Interviewer: Our starting design is an antibody Fv against a mycobacterial RNA polymerase sigma factor 70 region 4 type 2 domain-containing protein.

The target sequence is MTTDDHARLSSASPTTPPGVAPNRARVATALAHLSTDHRALLRRAVYDGWSTTQIAADLQIAENTVKAQLHYALRTLQQTLRDMGTVL

The starting design is VH: QVQLQESGPGLVKPSETLSVTCTVSGGSVNSNRISWGWIRQPPGKGLEWIGSINYFESTNYNPSLKSRVTISVDTSKNQFSLKLSSVTAADTAVYYCARSDTRTYPEDDLPFALFFDHWGQGTLVTVSS VL: DIQMTQSPSTLSASVGDSVTITCRASQSVSSYLAWYQQKPGKAPKLLIYKASTLQSGVPSRFSGSGSGTEFTLTISSLQPDDFATYYCQQSYIGLSTFGQGTKLEIK

How does it sit?

Designer: Structures and outcomes here are all computed from modelled interfaces, and none is measured. Numbering is sequential along each chain; binder residues are marked heavy or light, and unmarked ones are the target's.

Heavy N32, heavy R33 and heavy Y55 hydrogen-bond to the backbone of G49, Y47 and A45, respectively. In CDR-H2, heavy F56 lies against V46, K67, L70 and L74, heavy E57 forms a salt bridge with K67, and heavy S58 hydrogen-bonds to H71. In CDR-H3, heavy P111 covers V46 and Y47, while heavy F112 rests on L74, L77, Q78 and L81. The light chain reaches N23, R26 and the stretch from Q78 to R82.

Interviewer: The first round is heavy P106L, in CDR-H3. What happens?

Designer: Predicted binding is essentially unchanged. The proline has no consistent target contact, and the leucine only grazes V46, probably too little for the extra hydrophobic surface to matter. The starting design stays the running best.

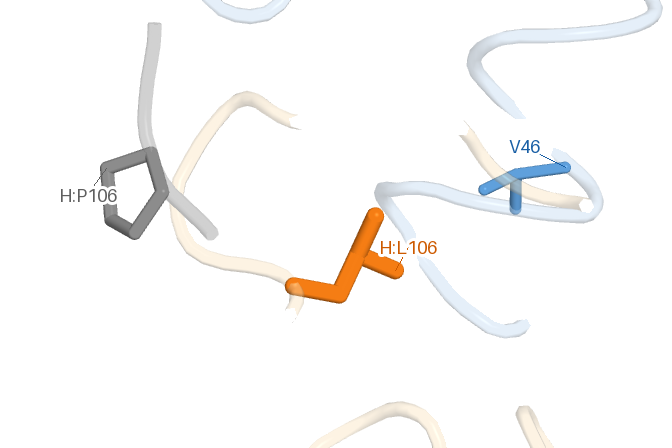
Heavy P106L near V46, with the old binder laid onto the new pose; close-ups show the old side chain in gray, the new one in orange and target residues in blue. Only one of the repeated predictions is pictured each time, with dashes for its possible hydrogen bonds; the text follows the consensus of the predictions, so the two can differ.

Interviewer: What about heavy L110K, in the same loop?

Designer: That is predicted to be severely damaging, and it is dropped. The leucine only brushes V27 and L81, yet with lysine the complex cannot be modelled reliably. That leaves no new contacts to read, but I infer that a charge fits poorly beside those nonpolar side chains.

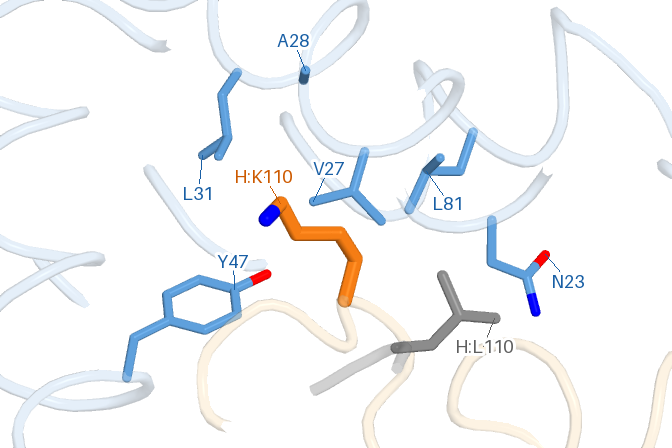
Heavy L110K laid onto the earlier design's pose, with N23, V27, A28, L31, Y47 and L81.

Interviewer: And heavy F112R?

Designer: It ranks far worse, so the phenylalanine stays. Its ring covers L74, L77, Q78 and L81, whereas the arginine variant finds no trustworthy placement. Burying a charged group on this leucine-rich surface would probably cost hydration without offering a partner in return.

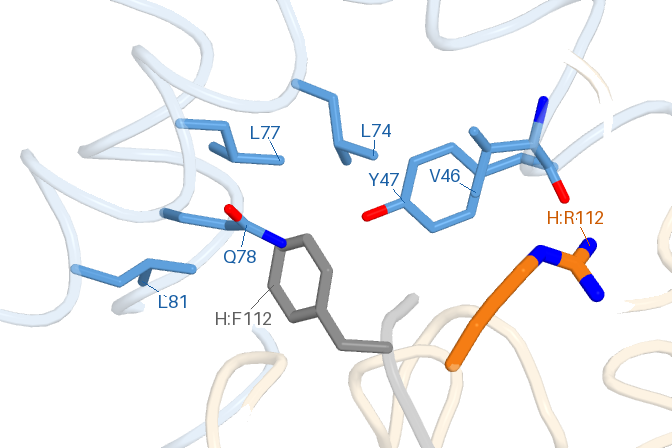
Heavy F112R laid onto the earlier design's pose, with V46, Y47, L74, L77, Q78 and L81.

Interviewer: How does heavy E57Y fare in CDR-H2?

Designer: Predicted binding is reduced. Glutamate pairs with the positive charge of K67, while tyrosine is neutral and hardly reaches it. The lost salt bridge is the likeliest cause, although light L95 also loses touch with R82. The running best keeps its glutamate.

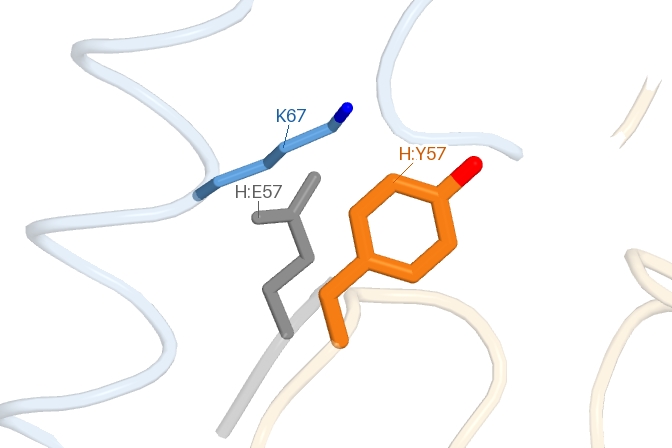
Heavy E57Y beside target K67.

Interviewer: What does heavy Y55L do?

Designer: This variant is expected to be a weaker binder and is set aside. Tyrosine hydrogen-bonds to the A45 backbone, which a leucine side chain cannot do. The leucine settles against T52 and the pose shifts, with heavy N60 gaining bonds to R75 and Q78 and light S30 losing its bond to N23. The tyrosine may help hold the binder in position.

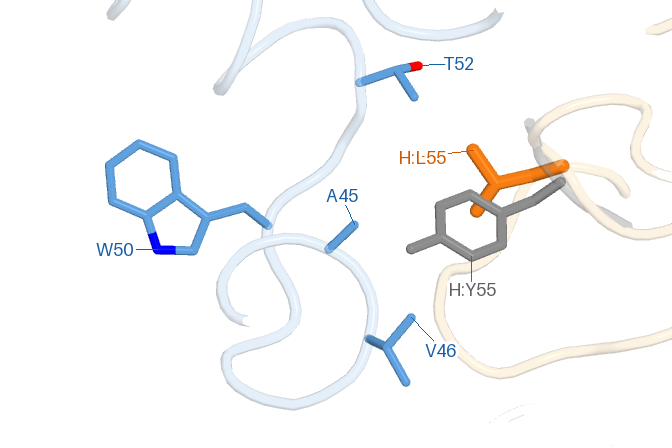
Heavy Y55L with A45, V46, W50 and T52.

Interviewer: And heavy Y55W at the same position?

Designer: Predicted binding is improved, and this becomes the running best. Tryptophan keeps the hydrogen bond to the A45 backbone and adds contact with V46. Taken with the leucine result, this suggests the site suits a broad aromatic ring that also carries a hydrogen-bond donor.

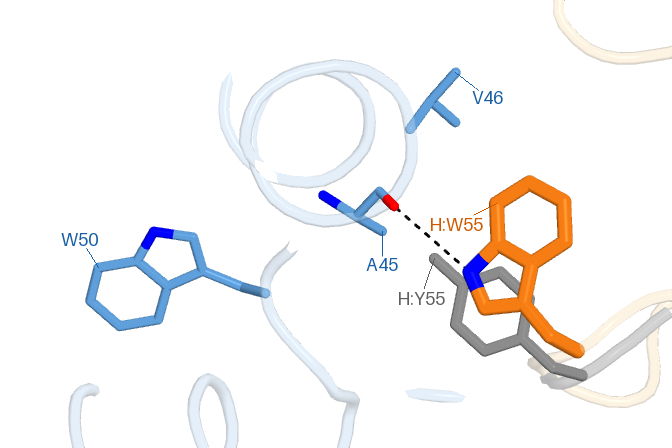
Heavy Y55W with A45, V46 and W50.

Interviewer: What comes of the pair heavy F56L/E57P?

Designer: It ranks far worse than the running best and is discarded. In that design, heavy F56 touches A45, L70 and L74; leucine retains only L70. Proline gives up the salt bridge to K67 and just skims H71, and it may also constrain the loop. Both losses look costly, but the pair doesn't let us divide the blame.

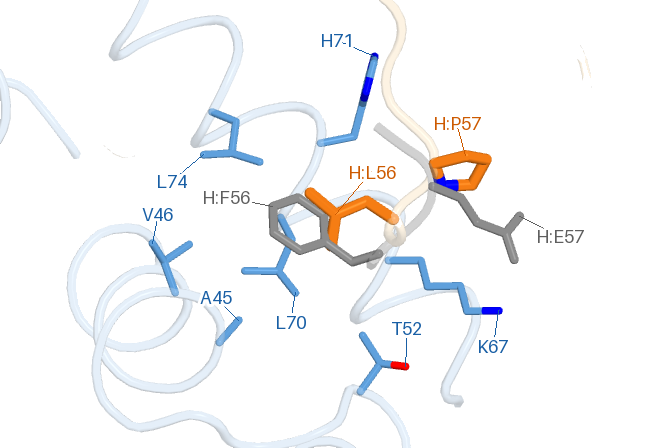
Heavy F56L/E57P with A45, V46, T52, K67, L70, H71 and L74.

Interviewer: Next is heavy S58F. How does it compare?

Designer: It is predicted to be advantageous and joins heavy Y55W in the running best. Serine's hydrogen bond to H71 goes, but the phenyl ring spreads across H71, L74 and R75. Heavy F56 also gains contact with H71, including a backbone hydrogen bond, and heavy N60 bonds to Q78. A flat ring plausibly suits a patch made of histidine, leucine and the long arm of an arginine.

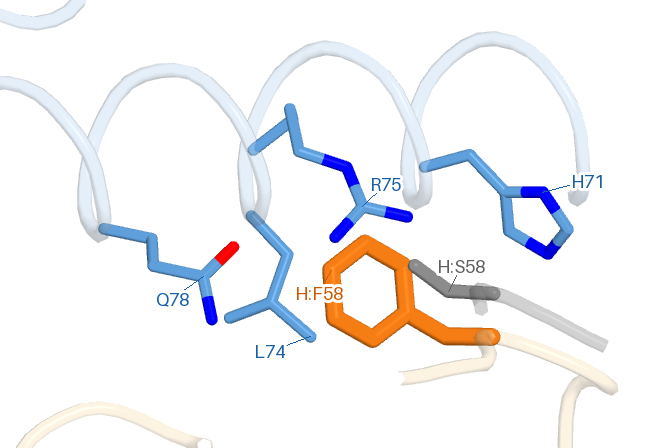
Heavy S58F with H71, L74, R75 and Q78.

Interviewer: What about light G94P, in CDR-L3?

Designer: The mutation is predicted to be tolerated, without displacing the running best. Glycine has marginal contact with Q78, and proline makes no lasting contact. Light I93 loses its backbone bonds to Q78 and R82, while heavy R33 and heavy F58 gain contacts, so the changes may offset each other.

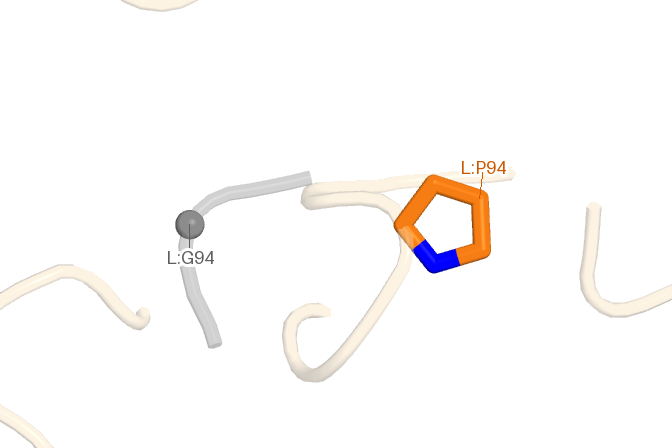
Light G94P, with the old binder laid onto the new pose and no target residue near enough to draw.

Interviewer: And light S30G/L95P together?

Designer: Predicted binding is about the same, and neither is carried forward. Light S30 rests against N23, which glycine scarcely touches, and light L95 leans on R82, a contact proline doesn't hold. Light I93 also loses its backbone bond to R82. These contacts seem to contribute little, though neither mutation is seen alone.

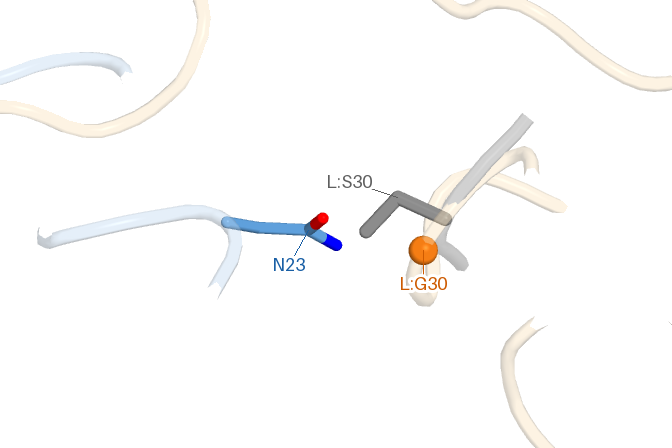
Light S30G beside target N23.

Interviewer: How does heavy R33H do, in CDR-H1?

Designer: It ranks level with the running best, which keeps arginine. That residue now hydrogen-bonds to the V46 backbone, whereas the shorter histidine lies against G49. The position apparently accepts either way of meeting the target.

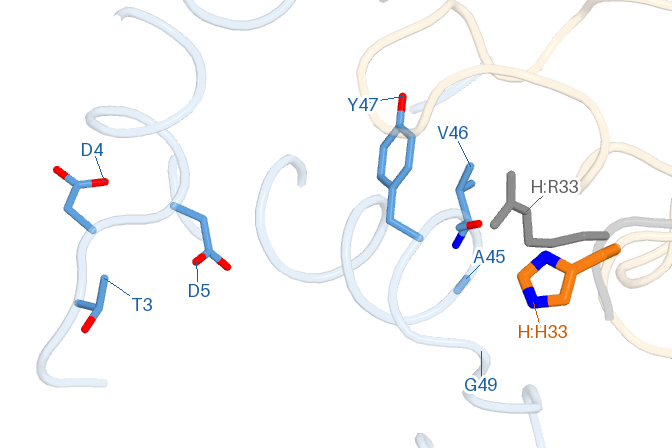
Heavy R33H with T3, D4, D5, A45, V46, Y47 and G49.

Interviewer: What follows from heavy F56Y?

Designer: We expect a weaker binder, so phenylalanine remains. Its ring sits among V46, L70, H71 and L74. Tyrosine keeps L70 and the backbone bond to H71, but moves toward A45 and T52 and hydrogen-bonds to the backbone of A45 and W50. My inference is that the hydroxyl draws the ring away from V46 and L74, and the new bonds don't repay the lost hydrophobic contact.

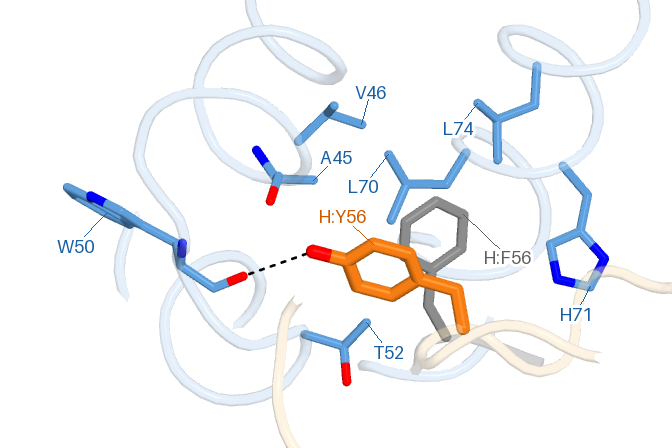
Heavy F56Y with A45, V46, W50, T52, L70, H71 and L74.

Interviewer: And heavy T59I?

Designer: Predicted binding is effectively unchanged, and the mutation isn't kept. Both residues bond to R75 through their own backbone, which probably explains why the side chain matters little. Some CDR-L3 contacts with Q78 and R82 disappear at no evident cost.

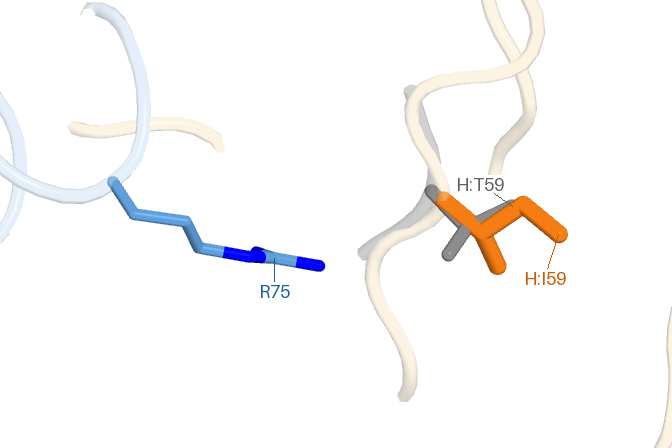
Heavy T59I beside target R75.

Interviewer: What is the result for heavy F58K?

Designer: Predicted binding is sharply reduced, and the running best stands. Lysine still touches H71 and L74 but loses the contact phenylalanine makes with R75, and the backbone bond from heavy T59 to R75 goes too. A flexible chain probably covers the patch less well, and its positive charge may be repelled by the arginine.

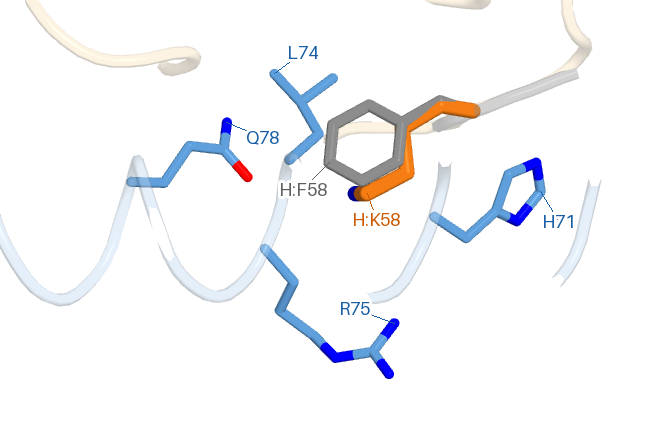
Heavy F58K with H71, L74, R75 and Q78.

Interviewer: Back in CDR-H3, what about heavy P111A?

Designer: That is predicted to be tolerated, though it isn't adopted. Proline lies against V46, L74 and L77, while alanine has no persistent contact, and heavy D109 loses its backbone bond to Y47. The contacts don't explain why so much can go with so little effect.

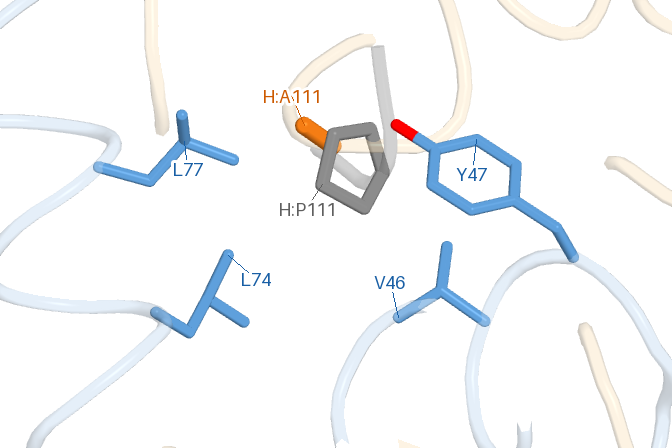
Heavy P111A with V46, Y47, L74 and L77.

Interviewer: This round combines heavy N32H with light I93L. How does it rank?

Designer: It ranks better, and both mutations enter the running best. The asparagine bonds to the G49 backbone and touches S51; histidine instead bonds to the backbone of A45 and V46 while resting against G49. In the light chain, leucine keeps isoleucine's contacts with L81 and R82 and its backbone bond to Q78, but loses the packing against Q78 and the bond to R82. The pose shifts, taking heavy P111 and heavy F112 off L77. Histidine's ring may fit the exposed backbone well, but neither mutation can be credited separately.

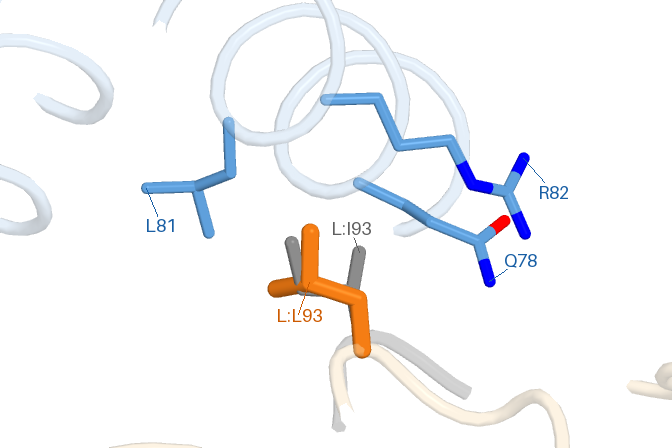
Light I93L with Q78, L81 and R82.

Interviewer: What happens with heavy F58N?

Designer: It is expected to be a much weaker binder and is not kept. Asparagine hydrogen-bonds to H71 and touches L74, but lacks the ring's reach across to R75. The pose moves, heavy F56 loses its hold on H71, and new CDR-H3 contacts with Y47 and R24 evidently don't compensate. As with serine, a hydrogen bond here seems worth less than aromatic coverage.

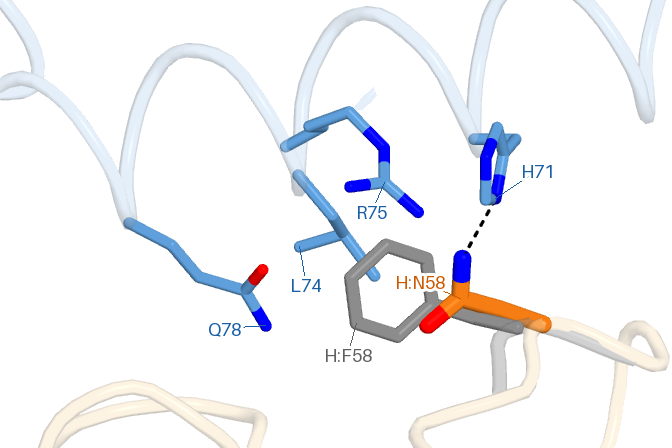
Heavy F58N with H71, L74, R75 and Q78.

Interviewer: Which design is best overall?

Designer: The one carrying heavy N32H/Y55W/S58F and light I93L. It ranks far better than the start, and its interface is predicted with confidence.

Its sequence is VH: QVQLQESGPGLVKPSETLSVTCTVSGGSVNSHRISWGWIRQPPGKGLEWIGSINWFEFTNYNPSLKSRVTISVDTSKNQFSLKLSSVTAADTAVYYCARSDTRTYPEDDLPFALFFDHWGQGTLVTVSS VL: DIQMTQSPSTLSASVGDSVTITCRASQSVSSYLAWYQQKPGKAPKLLIYKASTLQSGVPSRFSGSGSGTEFTLTISSLQPDDFATYYCQQSYLGLSTFGQGTKLEIK

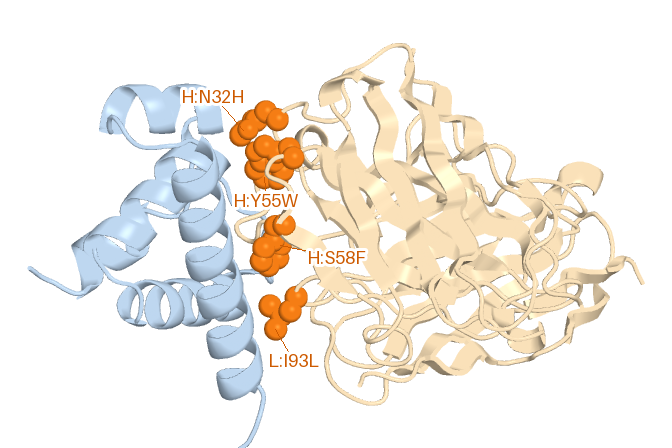
The whole final complex, with the target in pale blue, the binder in pale orange and side chains that differ from the start as orange spheres.

Interviewer: So what does this target want from a binder?

Designer: The predictions favor an aromatic CDR-H2: tryptophan at heavy 55 against V46, phenylalanine at heavy 56 over L70, H71 and L74, and phenylalanine at heavy 58 across H71, L74 and R75. Between the rings, they favor glutamate at heavy 57 to pair with K67. In CDR-H3, they favor nonpolar side chains, with leucine at heavy 110 by V27 and phenylalanine at heavy 112 against L74 and Q78. Histidine at heavy 32, bonding to the A45 and V46 backbone, and leucine at light 93, against L81 and R82, are supported only as a pair.

Heavy 33, 59, 106 and 111 and light 30, 94 and 95 accept the substitutions tried, with no predicted gain. The predictions argue against positive charge at heavy 58, 110 or 112, a small polar residue at heavy 58, leucine at heavy 55, an added hydroxyl at heavy 56, and giving up the salt bridge to K67.